# Fitting an antibody to a nonpolar patch on NAD(P)H-quinone oxidoreductase subunit I

An exposed nonpolar patch poses a problem of both shape and chemistry. A binder must cover its side chains without crowding them, while offering partners to the nearby polar groups that lose their water. The site considered here, on a bacterial protein annotated as NAD(P)H-quinone oxidoreductase subunit I, chloroplastic, combined a helical stretch bearing an isoleucine and two phenylalanines with loops containing cysteine, proline, asparagine and lysine.

Target sequence: MTEKVAEKVNIVINQKWCKKCGICAFFCPTNVLELDAKNGVMVKDLSACIKCKLCELRCPDFAIEVIVEGDERENTGS

The starting antibody Fv, with its VH and VL chains: VH: QVQLVQSGGGLVQPGGSLRVSCAASGFTDYISVIDWVRQAPGKGFEWVGRSISYDGYETTEYAASVRGRFTISRHTSEDLLYLELNTVKTEDTAVYFCARLSRLEAGSKRSGPAIDIWGQGTMVTVSS VL: DIQMTQSPSSVSASVGDRVIITCRASQGVYRNLAWYQQKPGRAPRLLIYDASTLYSGVPSRFSGRGSGTEFTLTINSLQPEDFATYYCQQLFSTPYTFGGGTKVEIK

Here is the predicted structure of the unmutated complex.
């Protein structure tokens, strides 16, 4: 299996650590994130993510992580 | 209706201290982002710093040129923001603006942030 | 820091002229760019945000275009009230830097 692995992005939010400040959503350059007053930070439009990781850097509680998956991890055969 | 009304400022000697105030009214957003921007006489603008307020908490950020000398703070019960200029230098001479950063509509989606409301500006002159 | 280079620094123009102002970023800022107008002794006002979106109440003779590193503000038929200084600002990453300004003067 030597097919090119498509680059993927995932955004993981630890809702236990998140203080619902909304900073990440406010400053997201392509509007990937939204603050929901009840449920906290939600991924609204993952397809718009440009993988800049600015949300990661801005979060004062380290509650959000941008994971770029486009390599060996998606080839999980034994 | 959101307004930013500034007060304070004036003449200060190098090494001295001065406060500029910014009264914000009509805020309805959960998160409040106020930037401080300065304009030296006859020059362009320099971003000075930022205050982000949410749920009674505040976080701040400063430009390298003022970090350690300037302090941004809020009095949340009165919607007052303060820029305290300490250990001032002649190059700090400028009109200081407080400015609201907001996300505006762009068609069917929200845009990135922009300054949509500016305070009227407060002159600070650093002169011996 | 992202440097914003604005040109020209000044332009002399007549009523009815088309004026084009250019702003160049030292690195990509996507569409996170705003344009402001400032008249002497006054606070700036927002004209254009998100590179090309006209702010409410701004006349349609103003337009913006560009993305990434190159942006333009166009005034398609200069009016007497348009004589002012214009600034771009990137709002992608702090410090939110401004262009050096373009003064539009009466010829």
């Amino acid at each position: 299996m030597t097919e090119k692995v498509a680059e993927k992005v995932n955004i993981v939010i630890n809702q236990k650590w998140c203080k619902k400040c909304g900073i990440c959503a406010f400053f997201c350059p392509t509007n990937v994130l939204e603050l929901d007053a009840k449920n906290g930070v939600m991924v609204k439009d993952l397809s718009a993510c440009i993988k800049c990781k600015l949300c990661e850097l801005r979060c004062p509680d380290f509650a959000i992580e941008v994971i770029v998956e486009g390599d060996e991890r998606e080839n999980t055969g034994s | 209706q959101v307004q930013l009304v500034q007060s304070g400022g004036g003449l200060v000697q190098p090494g001295g201290s001065l406060r500029v105030s910014c009264a914000a009214s009509g805020f309805t957003d959960y998160i409040s982002v106020i930037d401080w921007v300065r304009q030296a006489p006859g020059k362009g603008f320099e971003w000075v710093g930022r205050s982000i307020s949410y749920d009674g908490y505040e976080t701040t950020e400063y430009a390298a040129s003022v970090r350690g000398r300037f302090t941004i703070s809020r009095h949340t019960s009165e919607d007052l923001l303060y820029l305290e200029l300490n250990t001032v230098k002649t190059e700090d001479t400028a009109v200081y603006f407080c400015a609201r950063l907001s996300r505006l509509e762009a068609g069917s989606k929200r845009s990135g942030p922009a300054i949509d409301i500016w305070g009227q500006g407060t002159m600070v002159t650093v002169s011996s | 820091d992202i440097q914003m280079t604005q040109s020209p620094s000044s332009v002399s123009a007549s009523v009815g002229d088309r004026v084009i102002i250019t702003c160049r970023a030292s690195q990509g800022v996507y569409r996170n760019l705003a344009w402001y107008q400032q008249k002497p002794g006054r606070a700036p006002r927002l004209l254009i945000y998100d590179a090309s979106t006209l702010y409410s109440g701004v006349p349609s003779r103003f337009s913006g275009r560009g993305s990434g590193t190159e942006f333009t503000l166009t005034i398609n038929s200069l009016q007497p009230e348009d004589f002012a200084t214009y600034y771009c600002q990137q709002l992608f990453s702090t410090p939110y830097t401004f262009g050096g300004g373009t003064k539009v003067e009466i010829k």

All structures and effects on binding described here were computed, and none was measured. Residues are numbered sequentially along each chain, not by an antibody convention. Each variant was made from, and compared with, the best design up to that point, called the template.

## VH Asp55 to Pro

The first mutation replaced Asp55, in CDR-H2, with proline. The starting design could not be placed reliably on the target, so the aspartate had no contacts to assign.

Predicted affinity increased relative to the starting design, and this variant became the template. Pro55 made no consistent contact with the target, so any benefit was probably indirect. Proline restricts backbone motion and may have steadied the loop, although removing the negative charge could also have mattered.

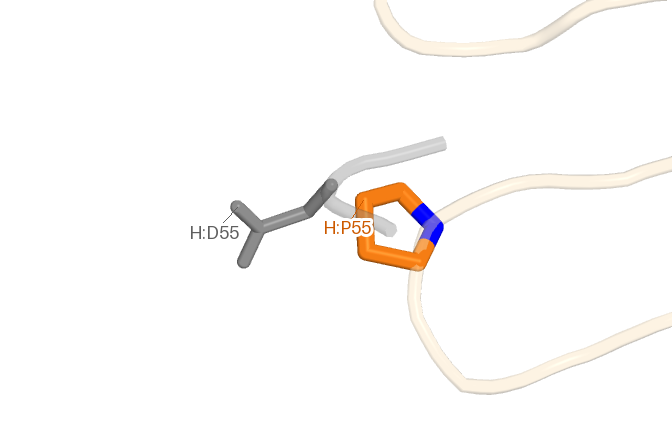
VH Asp55 to Pro, with the old side chain in gray and the new one in orange; target residues, blue in these close-ups, are too distant to appear here. Here and below, any dashes link polar atoms that lie close in one sampled model; the discussion ignores those that don't recur across predictions.

## VH Arg103 to His

Arg103, in CDR-H3, was changed to histidine. The arginine lay against target Phe26 and formed hydrogen bonds with target Asn31 and the backbone of target Phe26 and Cys28.

Versus the template, the variant was predicted to bind worse, and Arg103 stayed. The complex no longer had a dependable pose. Arginine can donate several hydrogen bonds from the end of a long, flexible chain, and the shorter histidine probably could not reach the same partners.

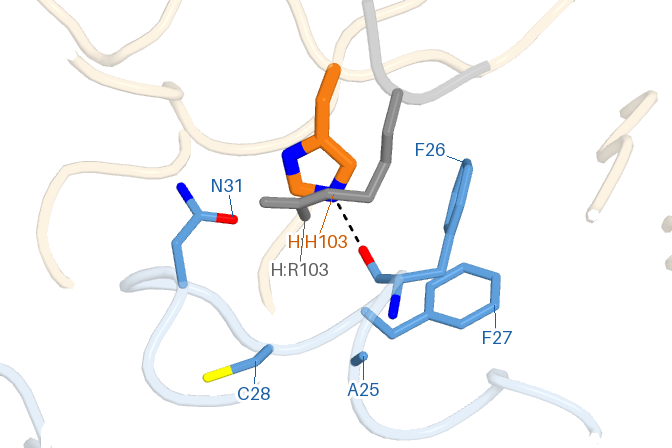
VH Arg103 to His, beside target Phe26, Cys28 and Asn31.

## VH Val33 to Leu

Val33, in CDR-H1, rested against both target phenylalanines, Phe26 and Phe27. It was replaced with leucine, which is one carbon larger.

Carrying Leu33, the binder was expected to attach less firmly, so valine was retained. Its position on the target became uncertain, leaving no new contacts to inspect. Since both side chains are nonpolar, shape was the likely cause: the space beside the two rings may have suited only the more compact one.

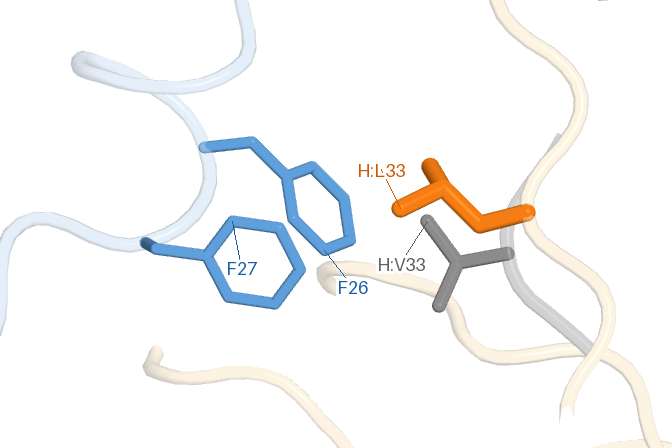
VH Val33 to Leu, next to target Phe26 and Phe27.

## VH Ile52 to Phe

Ile52, in CDR-H2, was exchanged for phenylalanine. The isoleucine sat against target Ile23 and Phe27.

In the modelled complex, the variant bound less favorably than the template and was set aside. Phe52 kept both contacts and also reached target Phe26, while VH Arg103 gained a hydrogen bond to the backbone of target Ala25. However, VH Ile31 lost touch with target Ile23. The larger ring may have disturbed the neighboring fit by more than its added contact was worth.

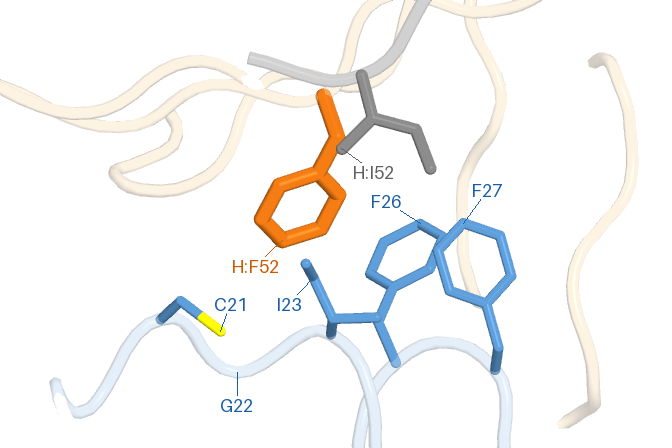
VH Ile52 to Phe, among target Ile23, Phe26 and Phe27.

## VH Arg50 to Leu

Arg50, in CDR-H2, leaned on target Phe27 without a hydrogen bond or salt bridge to the target. It was mutated to leucine.

Predicted affinity rose greatly, and the variant became the new template. Leu50 had no persistent target contact, so new packing did not explain the gain. One possibility is that the arginine had crowded the nonpolar patch or held a poorly compensated charge against it, and that leucine relieved this cost.

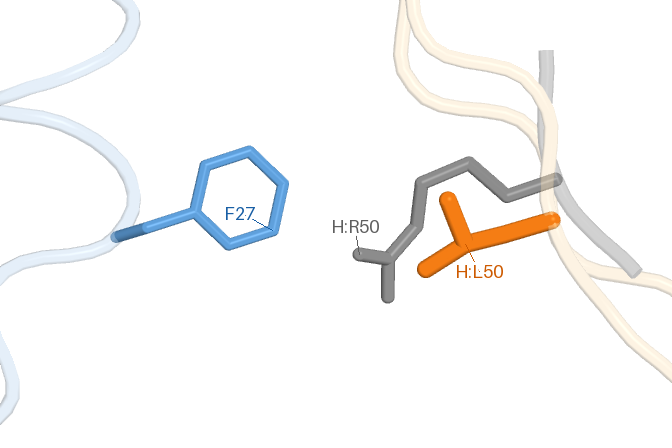
VH Arg50 to Leu, near target Phe27.

## VH Arg103 to Leu with VL Phe92 to Gln

This variant changed VH Arg103 to leucine and VL Phe92, in CDR-L3, to glutamine. The arginine still touched target Phe26 and hydrogen-bonded to target Asn31 and the Phe26 and Cys28 backbone. The phenylalanine covered target Pro29 and Ile50.

Versus the template, the pair was predicted to bind far worse, and neither mutation was kept. No reliable pose emerged. Leucine has no side-chain hydrogen-bond donors, and glutamine is a polar substitute for a ring on a nonpolar surface. Either could have been damaging, and their shares could not be separated.

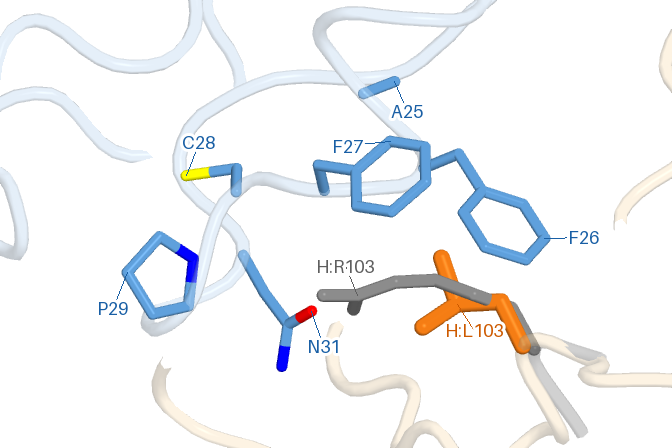
VH Arg103 to Leu near target Phe26, Cys28 and Asn31, with the variant overlaid on the template's pose.

## VH Arg103 to His in the Leu50 background

Histidine was tried at VH position 103 again, now with VH Leu50 present. It replaced an arginine that packed against target Phe26 and bonded to target Asn31 and the Phe26 and Cys28 backbone.

With His103, the binder was expected to hold the target less firmly, and the template stood. This time the contacts could be read: histidine still touched target Phe26 but made none of the hydrogen bonds. That suggested that packing alone was not enough at this position.

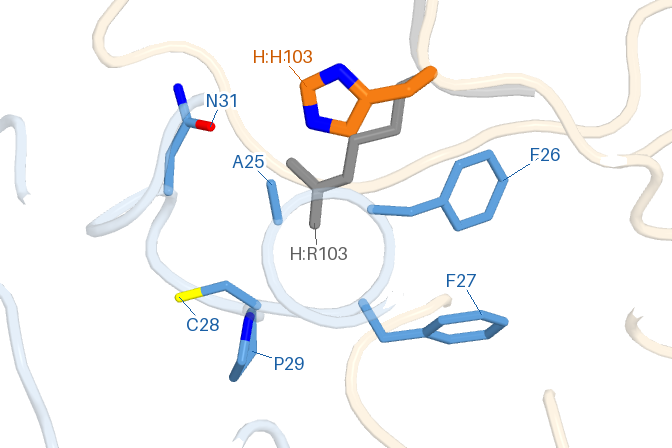
VH Arg103 to His in the Leu50 background, with target Phe26, Cys28 and Asn31.

## VH Ile31 to Leu with VH Lys109 to Gly

Ile31, in CDR-H1, became leucine, and Lys109, in CDR-H3, became glycine. The isoleucine touched target Ile23 and Phe26, whereas the lysine had no regular partner on the target.

The modelled variant bound more favorably than the template, and both mutations were carried forward. Leu31 kept the same two contacts, and the backbone of Gly109 formed a hydrogen bond with target Lys44. VH Ser111 gained a hydrogen bond to target Asn31, while VH Arg103 lost its own to that residue. Glycine may have let the loop settle closer while removing a positive charge near Lys44, but this variant alone could not assign the credit.

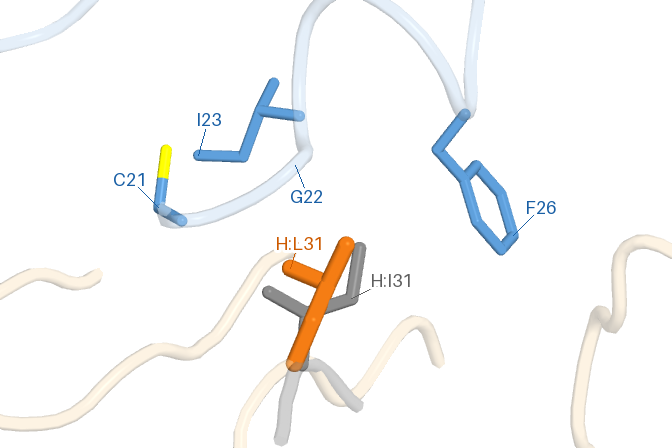
VH Ile31 to Leu, against target Ile23 and Phe26.

## VH Ile52 to Leu

Ile52, still in contact with target Ile23 and Phe27, was changed to its isomer leucine.

Predicted affinity roughly matched that of the template, which kept its isoleucine. Leu52 touched the same two target residues. The position apparently tolerated different branching as long as size and nonpolar character were preserved.

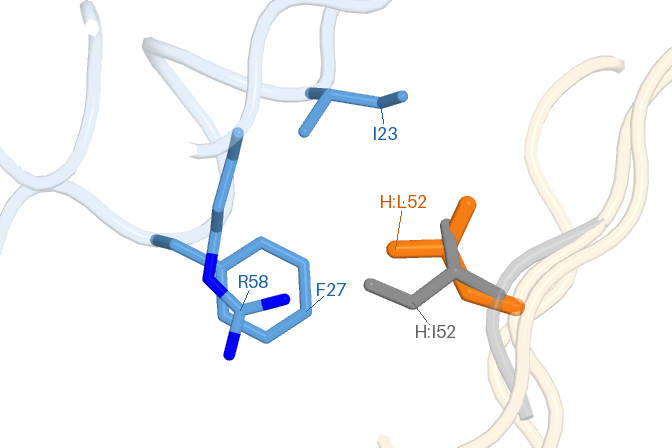
VH Ile52 to Leu, beside target Ile23 and Phe27.

## VH Ile52 to Tyr

The same isoleucine, packed against target Ile23 and Phe27, was next replaced with tyrosine.

Versus the template, this variant was predicted to bind much worse and was dropped. Tyr52 touched target Ile23, Phe26 and Phe27 and hydrogen-bonded to the backbone of target Cys21, Gly22 and Ile23. VH Leu50 now reached target Phe27, VH Tyr54 reached target Lys20, and VH Arg103 regained target Asn31. In exchange, VH Leu31 lost both target Ile23 and Phe26, and VH Ser111 lost its bond to target Asn31.

As with phenylalanine, an aromatic ring here seemed to displace VH residue 31 from the patch. The new contacts did not amount to a better fit overall.

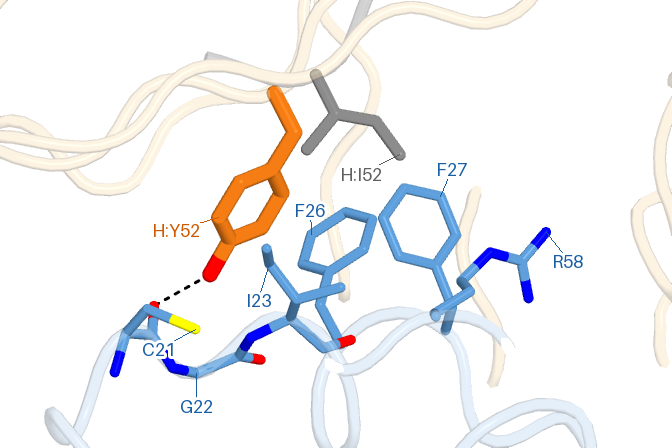
VH Ile52 to Tyr, with target Cys21, Gly22, Ile23, Phe26 and Phe27.

## VH Leu101 to Val

Leu101, in CDR-H3, lay against target Phe26 and was shortened to valine.

Carrying Val101, the binder was expected to attach about as firmly as before, and the template was unchanged. Valine still reached Phe26, which suggested that either aliphatic side chain could supply this contact.

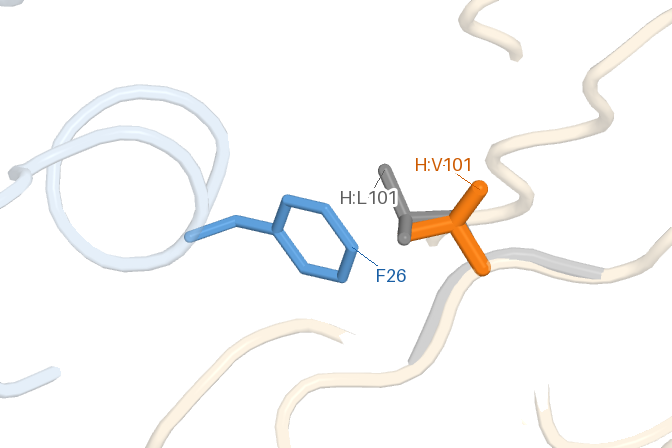
VH Leu101 to Val, next to target Phe26.

## VL Thr94 to Gly

Thr94, in CDR-L3, only grazed target Arg58. Mutation to glycine removed its side chain.

In the computed complex, the variant bound about as favorably as the template and was not adopted. Gly94 made no lasting target contact, so the threonine's marginal one had probably contributed little.

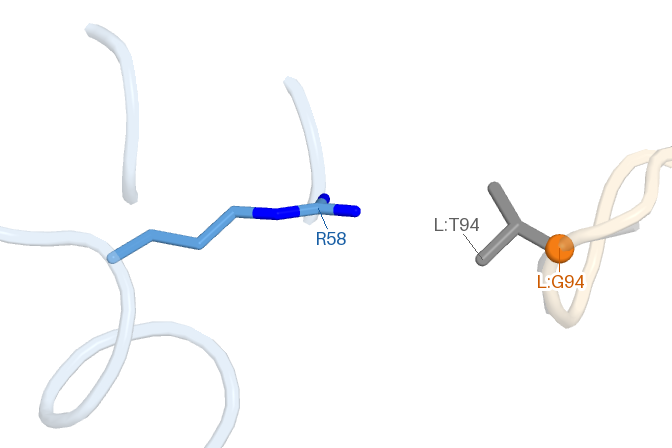
VL Thr94 to Gly, near target Arg58.

## VH Leu31 to Gln with VH Tyr54 to Val

Leu31, which covered target Ile23 and Phe26, was changed to glutamine. At the same time Tyr54, a CDR-H2 residue resting on target Cys21, was changed to valine.

Predicted affinity decreased, and both template residues stayed. Gln31 left its nonpolar partners and merely brushed target Cys21, while Val54 touched target Cys21 and Ile23. Replacing a hydrocarbon with an amide beside the patch was a plausible cause, but loss of the tyrosine ring could also have contributed.

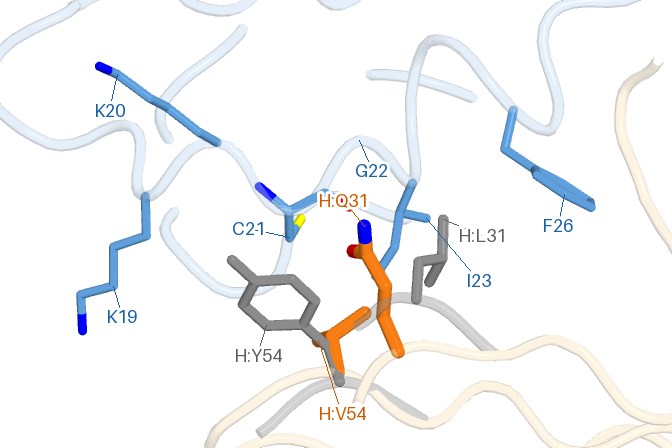
VH Leu31 to Gln and VH Tyr54 to Val, around target Cys21, Ile23 and Phe26.

## VH Arg103 to Tyr

Arg103 was replaced with tyrosine. In this template, the arginine packed against target Phe26 and hydrogen-bonded to the backbone of target Phe26 and Cys28.

Versus the template, the variant was predicted to bind far worse, so arginine remained. Tyr103 kept the packing but formed neither backbone bond, and VH Ser111 lost its bond to target Asn31. A rigid ring with a single hydroxyl apparently could not stand in for arginine's flexible set of donors.

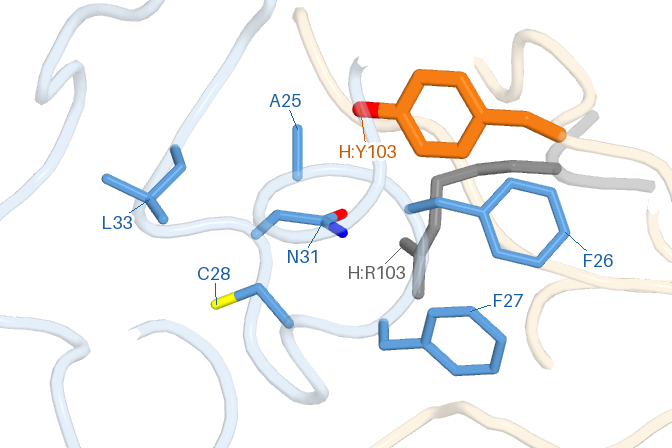
VH Arg103 to Tyr, beside target Phe26, Cys28 and Asn31.

## VH Leu31 to Ile

Leu31, in contact with target Ile23 and Phe26, was returned to the original isoleucine, with VH Gly109 left in place.

With Ile31, the binder was expected to attach with about equal firmness, and leucine was retained. Isoleucine touched target Cys21 and Ile23, a small shift along the same surface. This reversion separated the two mutations that had entered together: because undoing one made little difference, VH Lys109 to Gly probably accounted for most of their predicted gain.

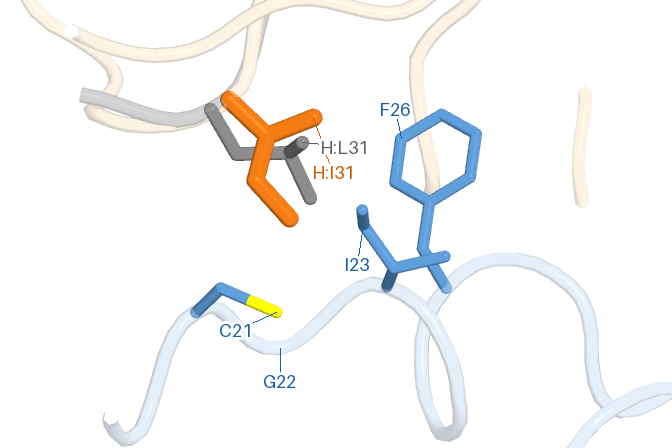
VH Leu31 to Ile, with target Cys21, Ile23 and Phe26.

## VH Arg110 to Thr

Arg110, in CDR-H3, made only glancing contact with target Asn31 and Lys44. It was mutated to threonine.

The modelled variant bound about as favorably as the template, which was kept. Thr110 skimmed the same two residues, suggesting that neither length nor charge mattered much at this peripheral position.

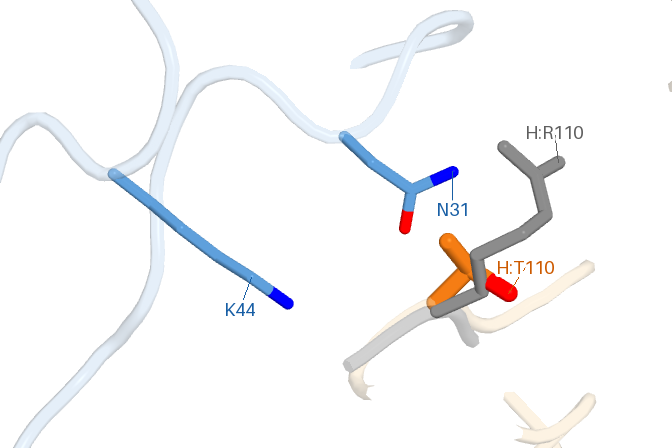
VH Arg110 to Thr, near target Asn31 and Lys44.

## The resulting design and the target's preferences

The best design carried four VH mutations: Ile31 to Leu, Arg50 to Leu, Asp55 to Pro and Lys109 to Gly. It was predicted to bind far better than the starting antibody, and its interface was modelled with confidence.

Final sequence: VH: QVQLVQSGGGLVQPGGSLRVSCAASGFTDYLSVIDWVRQAPGKGFEWVGLSISYPGYETTEYAASVRGRFTISRHTSEDLLYLELNTVKTEDTAVYFCARLSRLEAGSGRSGPAIDIWGQGTMVTVSS VL: DIQMTQSPSSVSASVGDRVIITCRASQGVYRNLAWYQQKPGRAPRLLIYDASTLYSGVPSRFSGRGSGTEFTLTINSLQPEDFATYYCQQLFSTPYTFGGGTKVEIK

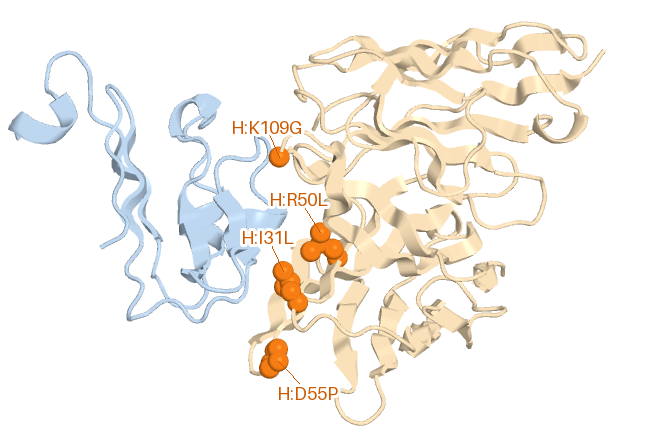
The final complex, with the target in pale blue, the binder in pale orange and the mutated side chains as orange spheres.

The predictions favored modest aliphatic side chains over target Ile23, Phe26 and Phe27: leucine or isoleucine at VH 31 and 52, valine at VH 33, and leucine or valine at VH 101. Beside this patch, they favored VH Arg103 for its hydrogen bonds to the target backbone. They also favored VH Gly109, whose backbone met target Lys44 while VH Ser111 engaged target Asn31. Leucine at VH 50 and proline at VH 55 were preferred even without steady target contacts.

Other residues completed the modelled interface but were never changed on their own. VH Tyr54 lay on target Cys21, VH Tyr57 covered target Ile23 and Pro60, and VH Glu61 formed a salt bridge with target Arg58. VL Tyr30, Asn32 and Phe92 together enclosed target Pro29, Thr30 and Ile50.

VL 94 and VH 110 appeared tolerant of change. The predictions argued against arginine at VH 50, a larger side chain at VH 33, an aromatic ring at VH 52, and any replacement at VH 103 that kept the packing but gave up the backbone hydrogen bonds.